# Side-chain replacements in an antibody Fv against a Rap1a domain protein

The target is a Rap1a immunity protein domain-containing protein from Alphaproteobacteria.

Target sequence: MKTAFGAIAVALALIGSPAHAEEPPEKSLSEFLDECAGNPDYCRAYTHAFIPAFIEKFSFNPDPACVPVEPYEAANTVLQYMFILGVEPEWAERSDGLAMAEAVLESYPCLTDE

Starting Fv, with heavy and light chains each numbered sequentially: VH: QVQLQESGPGLVKPSETLSLTCTVSGFFNVFNYWHWVRQAPGKGLEWLGVILAGSNRLYNTPFTSRLTISVDTSKNQFSLKLSSVTAADTAVYYCARASSSAFVHWGQGTLVTVSS VL: EIVLTQSPDFQSVTPKEKVTITCRASQSVGNYLHWYQQKPDQSPKLLIKHVSTLQSGIPSRFSGSGSGTDFTLTINSLEAEDAATYYCQQTYKLPWTFGQGTKLEIK

Computed backbone of the complex, before any changes:
Amino acid sequence: MKTAFGAIAVALALIGSPAHAEEPPEKSLSEFLDECAGNPDYCRAYTHAFIPAFIEKFSFNPDPACVPVEPYEAANTVLQYMFILGVEPEWAERSDGLAMAEAVLESYPCLTDE
Amino acid sequence: QVQLQESGPGLVKPSETLSLTCTVSGFFNVFNYWHWVRQAPGKGLEWLGVILAGSNRLYNTPFTSRLTISVDTSKNQFSLKLSSVTAADTAVYYCARASSSAFVHWGQGTLVTVSS
Amino acid sequence: EIVLTQSPDFQSVTPKEKVTITCRASQSVGNYLHWYQQKPDQSPKLLIKHVSTLQSGIPSRFSGSGSGTDFTLTINSLEAEDAATYYCQQTYKLPWTFGQGTKLEIK
């Protein structure tokens, strides 16, 4: 639940965002979530594109069975977890890209198995 | 623009359940922070709780056993139930939306009186 | 739970004067401090979020400052319409809490 998050989150911050995501936005998680509230279609599309790019580049286990749901449903699940993260000031001030990576790994923990 | 409106009975008997609904116009979705806040007559503001991500709920400590917040996305509504009310629960009840943790949208408020 | 203590509880002020309202937190809240205005029989209105960010449509005579545990709302030239109760709120740690309020009246 929590022990792998710290180490993975630090490593992803040092490596940066996936190549197919836009340049890491200068947005905090809080700013990204504000956009989502007013424009959910944009955030769903962004997250839908982020997930497969992130899995390909950074997961230990790219097996499709680890994300057993339709990609659009996966985007909704990841976004919902980002809103949970956004309650915490520590996470709300971090980059949206780092928060989205954390949300993917927390939502689909099989991605961290070998 | 988001607008919020509280509705529900203005009078509730002691020991019964206070039930309110907030109807949201403009945009409504689970990608928001939907809150309830109350204000006893002549008193300050008290945060009650939030529903987020459609199903996750965080309540202020004194209310953890009595309060339920729920959402109905098909009706653009979220709701409050407060069980076992007493006169101390008499207040104006506000629904609110938070953005960057600040309450940027408020309903008009509805007075609920707990009286025999 | 984080307690916010406002000062003063009540102030009667002359138009055009500078008004200062303080909010002191029982522990650091970083920049997670917001200010609301509430006029009689109205809902609260957000004035300032995150210490100093003035909200759209709020007059520039309102400003906020501070950090950590000590925060200030300033009205640089009080108008009659500013008679209201003012609340600070912290959102650093659950449960979210408000100050007890400061009521401003016009002399």

All structures and binding outcomes here are computed, and none has been measured.

Round 1. As a variant of the starting design, our first baseline, heavy Leu52 to Tyr is predicted to bind about equally well. In CDR-H2, the leucine rests against target Ile84, while tyrosine also reaches Phe83 and Val87. Elsewhere, heavy Asn32 gains a hydrogen bond to the target's Ala37 backbone, and heavy Phe31 loses touch with target Arg44. These shifts may cancel out, and Leu52 stays.

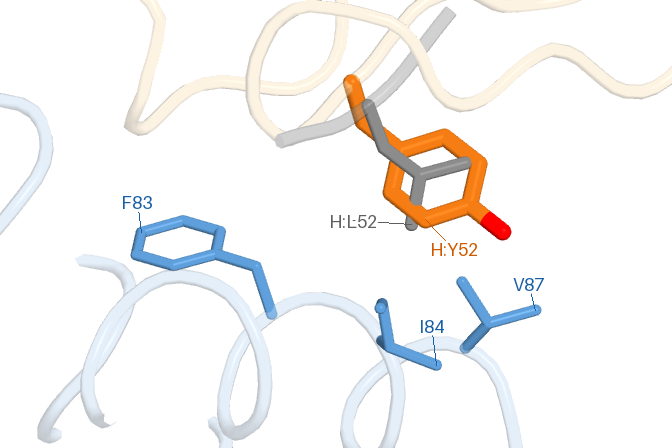
Heavy Leu52 to Tyr, with the old side chain gray, the new one orange and target Phe83, Ile84 and Val87 blue. The close-ups each come from a single predicted structure, whose polar contacts are dashed; the description keeps to bonds found in a majority of the models.

Round 2. By the model's reckoning, the heavy Leu52 to Ala variant is a weaker binder than the baseline. No reliable bound structure emerges, but a lone methyl group probably cannot cover target Ile84 as leucine does. Leucine is kept.

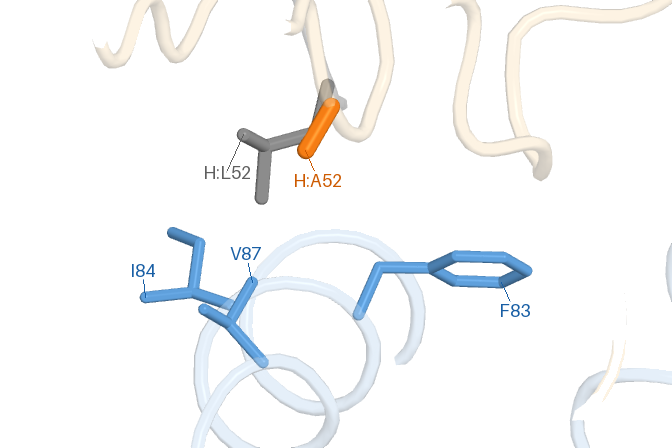
Heavy Leu52 to Ala, beside target Phe83, Ile84 and Val87.

Round 3. Within CDR-H3, the heavy Arg97 to Leu replacement sharply decreases predicted affinity. Arginine only grazes target Ala37, and the variant cannot be placed with confidence, so contacts do not explain the size of the loss. Arg97, which stays, may help to shape the loop.

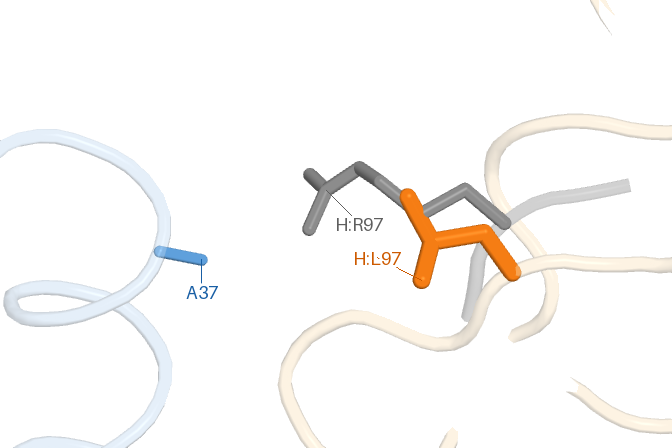
Heavy Arg97 to Leu, near target Ala37.

Round 4. Assessed with heavy Phe31 to Trp and heavy Ala53 to Val together, the binder is expected to fall far below the baseline. Phe31 in CDR-H1 nestles among target Pro40, Arg44, Leu79 and Phe83, while Ala53 in CDR-H2 meets target Gln80. Both replacements add bulk and might crowd these sites, but the variant's binding geometry is uncertain and neither can be blamed alone. Both are dropped.

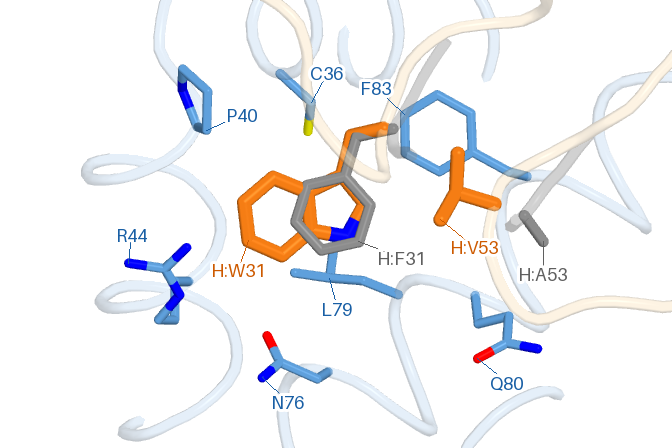
Heavy Phe31 to Trp and Ala53 to Val, with target residues including Pro40, Arg44, Leu79, Gln80 and Phe83.

Round 5. As a variant of the baseline, heavy Ser99 to Thr with light Tyr32 to Ser is a weaker binder in the prediction. Heavy Ser99 in CDR-H3 hydrogen-bonds to target Asp34. Light Tyr32 in CDR-L1 lies against target Pro89 and Glu93 and hydrogen-bonds to the latter. Losing that ring could be costly, but the replacements are not tested separately and their new contacts are unresolved. Neither is kept.

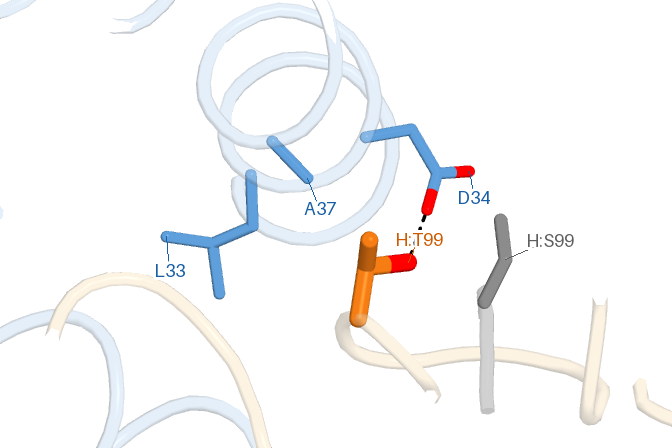
Heavy Ser99 to Thr, beside target Leu33, Asp34 and Ala37.

Round 6. By the model's reckoning, the heavy Ser99 to Leu variant binds far more strongly than the baseline. Leucine trades the hydrogen bond with target Asp34 for packing against that residue. Heavy Asn32 and Arg97 gain hydrogen bonds to the target's Ala37 backbone, while heavy Phe27 loses contact with target Ala37 and Gly38, and heavy Phe31 with target Pro40. Leucine's shape may seat the loops better, and an exposed hydrogen bond can be cheap to lose because water competes for it. This variant becomes the baseline.

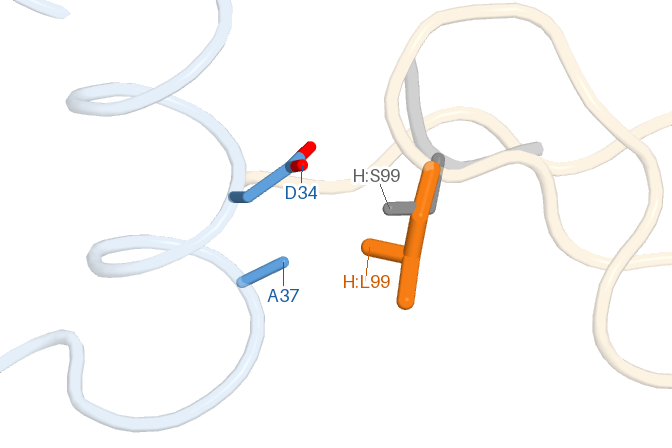
Heavy Ser99 to Leu, beside target Asp34 and Ala37.

Round 7. Within CDR-H1, the heavy Asn29 to Ile replacement greatly lowers computed affinity. Asparagine hydrogen-bonds to the target's Ala37 backbone and touches Pro40. The variant yields no dependable complex, but a branched, nonpolar side chain plausibly suits this spot less than a small polar one. The baseline is unchanged.

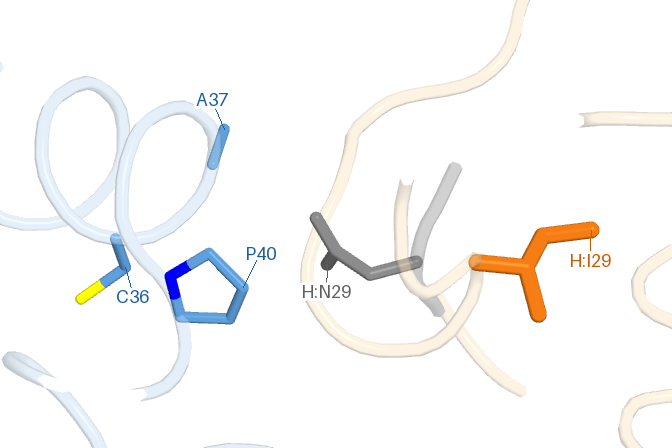
Heavy Asn29 to Ile, near target Cys36, Ala37 and Pro40.

Round 8. Assessed with heavy Tyr33 to Met and light Leu94 to Tyr, the binder is predicted to underperform the baseline by a wide margin. Tyr33 in CDR-H1 lies against target Phe83 and hydrogen-bonds to its backbone, while Leu94 in CDR-L3 touches target Val87. Methionine lacks the hydroxyl for that bond, and tyrosine may crowd the valine. The new arrangement is uncertain and either could be responsible, so both are set aside.

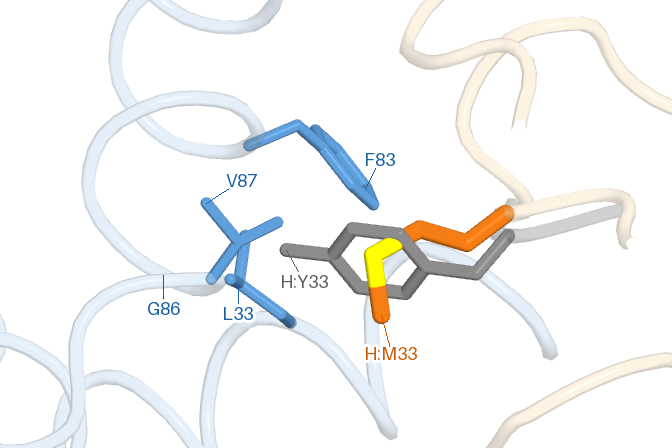
Heavy Tyr33 to Met, with target Leu33, Phe83, Gly86 and Val87.

Round 9. As a variant of the baseline, heavy Leu52 to Trp is modelled as a much weaker binder, with no clear placement on the target. Leu52, which now contacts both target Phe83 and Ile84, stays. Taken with alanine and tyrosine, this suggests a size window: enough side chain to cover the hydrophobic patch, but less than a double ring.

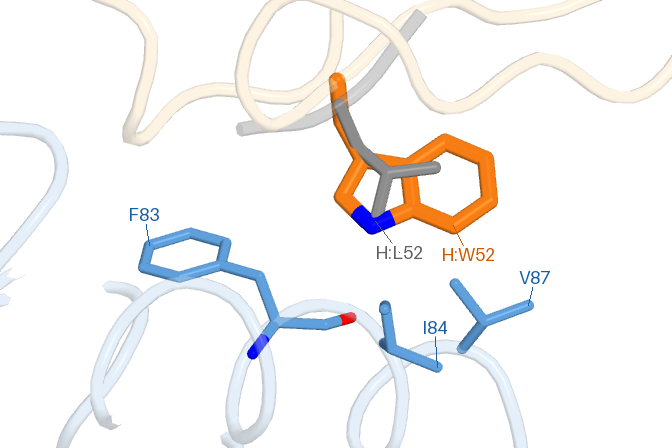
Heavy Leu52 to Trp, beside target Phe83, Ile84 and Val87.

Round 10. By the model's reckoning, the heavy Ala53 to Asn variant is about as good a binder as the baseline. Asparagine keeps the contact with target Gln80 and adds a hydrogen bond to its backbone, and heavy Phe31 now touches Gln80 too. The cost of stripping water from the amide may offset these gains. Alanine remains.

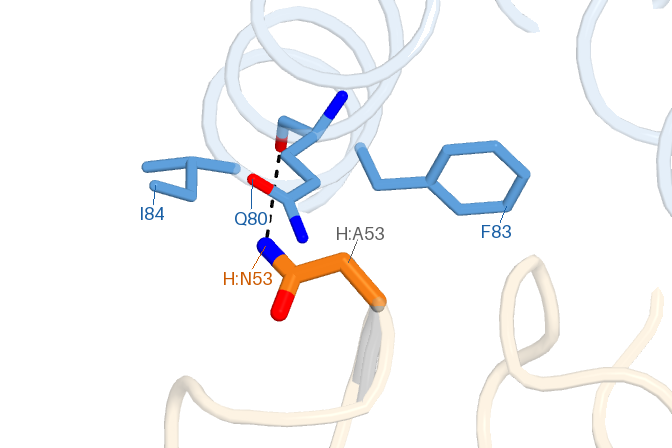
Heavy Ala53 to Asn, near target Gln80, Phe83 and Ile84.

Round 11. Within CDR-H1, the heavy Tyr33 to His replacement steeply reduces expected affinity. Histidine's contacts cannot be assigned reliably, but its shorter, more polar side chain probably cannot both cover target Phe83 and reach its backbone as tyrosine does. Tyr33 is retained.

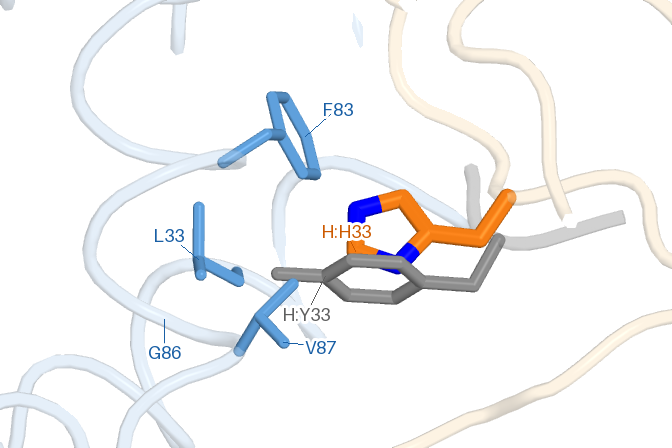
Heavy Tyr33 to His, with target Leu33, Phe83, Gly86 and Val87.

Round 12. Assessed with heavy Asn32 to Gln, the binder falls far short of the baseline in predicted binding. At this CDR-H1 position, both amides touch target Ala37 and hydrogen-bond to its backbone. However, heavy Arg97 loses its own bond to that backbone, and heavy Phe31 loses contact with target Asn76. The extra methylene may displace these neighbours, and Asn32 stays.

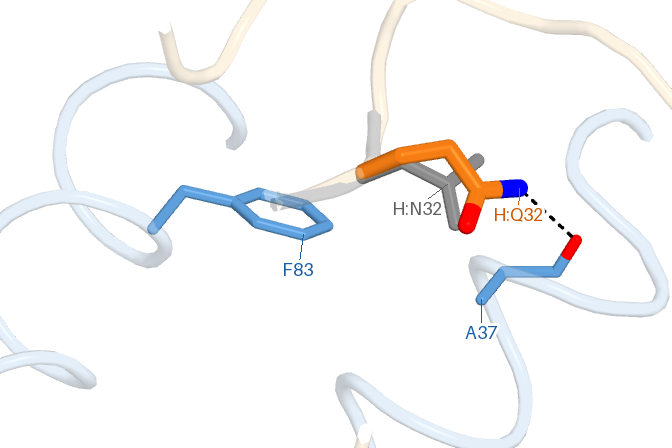
Heavy Asn32 to Gln, near target Ala37 and Phe83.

Round 13. As a variant of the baseline, heavy Leu99 to His is expected to bind far more weakly. No trustworthy bound structure results, but a flat, polar ring may fail to reproduce leucine's fit against target Asp34. Leucine is carried forward.

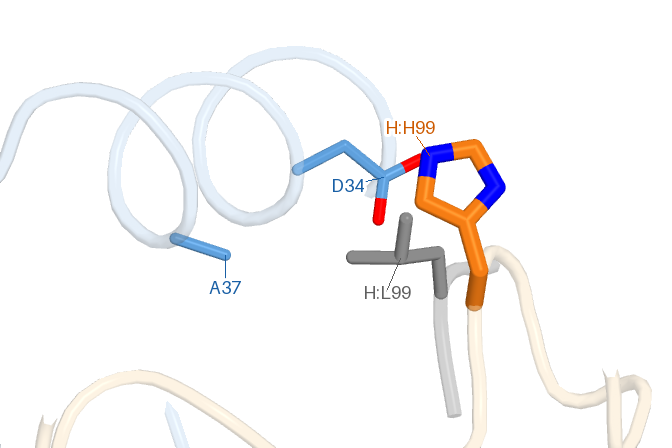
Heavy Leu99 to His, beside target Asp34 and Ala37.

Round 14. By the model's reckoning, the heavy Asn29 to Asp variant is a stronger binder than the baseline. Aspartate still touches target Pro40 but exchanges the hydrogen bond to Ala37 for a salt bridge with target Arg44. Heavy Phe31 also gains contact with target Gln80. Adding a complementary charge without adding bulk is the likely benefit, and Asp29 joins the baseline.

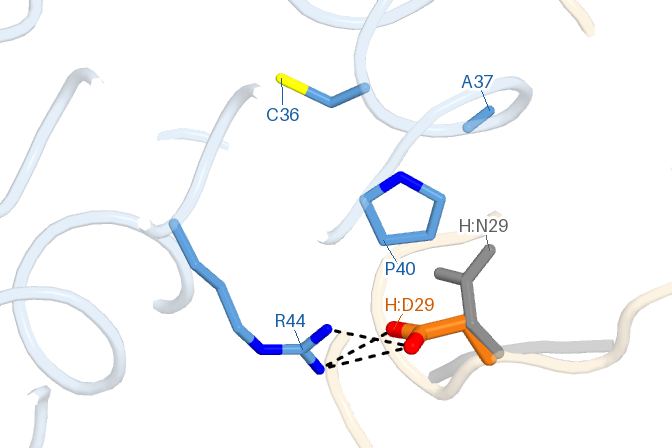
Heavy Asn29 to Asp, with target Cys36, Ala37, Pro40 and Arg44.

Round 15. Within the binder, the paired replacements heavy Arg57 to Thr and heavy Phe103 to Leu increase predicted affinity. They sit in CDR-H2 and CDR-H3 respectively, and neither position consistently touches the target before or after, so contacts do not explain the gain. An effect on loop shape is possible, though neither can be credited alone. Both enter the baseline.

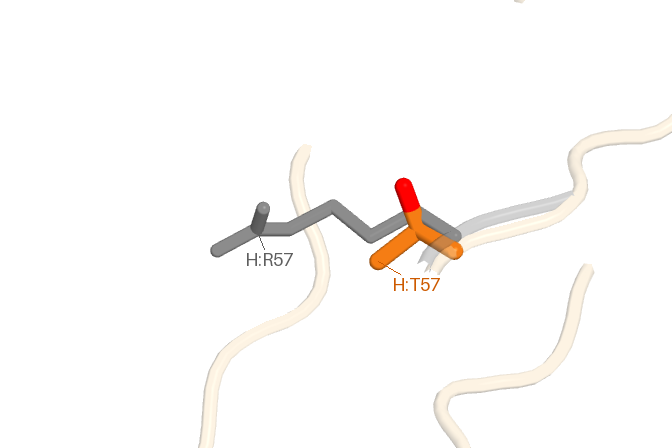
Heavy Arg57 to Thr, with no target residue close enough to be drawn.

Round 16. Assessed with heavy Tyr33 to Met alone, the binder is computed to trail far behind the baseline, with no well-defined complex. This replacement could therefore account for the loss in round 8, leaving the effect of light Leu94 to Tyr unknown. As with histidine, the inference is that target Phe83 is best met by tyrosine's ring and hydroxyl together. Tyr33 stays.

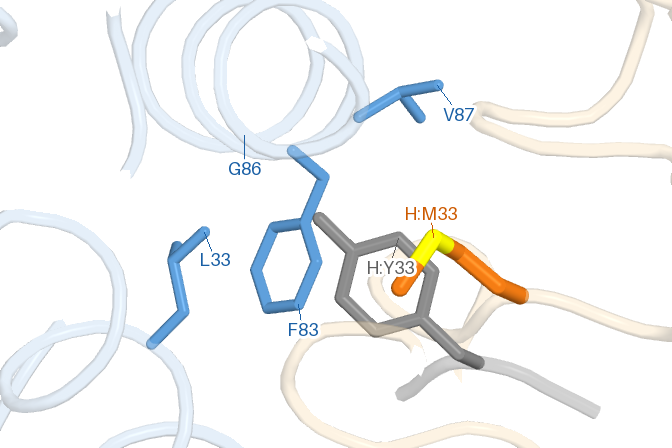
Heavy Tyr33 to Met, near target Leu33, Phe83, Gly86 and Val87.

The best design overall is the baseline from round 15, carrying heavy Asn29 to Asp, Arg57 to Thr, Ser99 to Leu and Phe103 to Leu. It is predicted to bind far better than the start, through a confidently modelled interface.

Final sequence: VH: QVQLQESGPGLVKPSETLSLTCTVSGFFDVFNYWHWVRQAPGKGLEWLGVILAGSNTLYNTPFTSRLTISVDTSKNQFSLKLSSVTAADTAVYYCARALSSALVHWGQGTLVTVSS VL: EIVLTQSPDFQSVTPKEKVTITCRASQSVGNYLHWYQQKPDQSPKLLIKHVSTLQSGIPSRFSGSGSGTDFTLTINSLEAEDAATYYCQQTYKLPWTFGQGTKLEIK

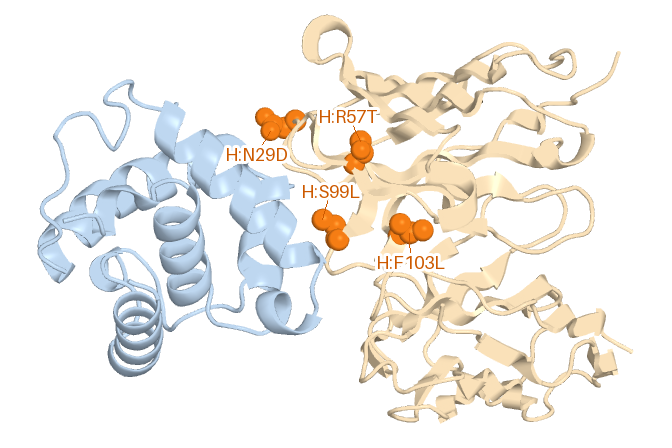
The whole final complex, with the target pale blue, the binder pale orange and side chains that differ from the start as orange spheres.

Against the target's hydrophobic Phe83, Ile84 and Val87, the predictions favor tyrosine at heavy 33 and leucine or tyrosine at heavy 52, supported by heavy Phe31, heavy Leu58 and light Leu94. Light Tyr32 and Tyr92 cover target Pro89 nearby. From target Asp34 to Arg44, they favor leucine at heavy 99 beside the hydrogen-bonding heavy Ser100, heavy Asn32 and Arg97 to engage the Ala37 backbone, and aspartate at heavy 29 to pair with Arg44.

On the heavy chain, the predictions argue against very small or very large side chains at 52, isoleucine at 29, a longer amide at 32, histidine or methionine at 33, leucine at 97, histidine at 99, and enlarging 31 and 53 together. Matching size and charge appears to matter more here than simply adding contacts.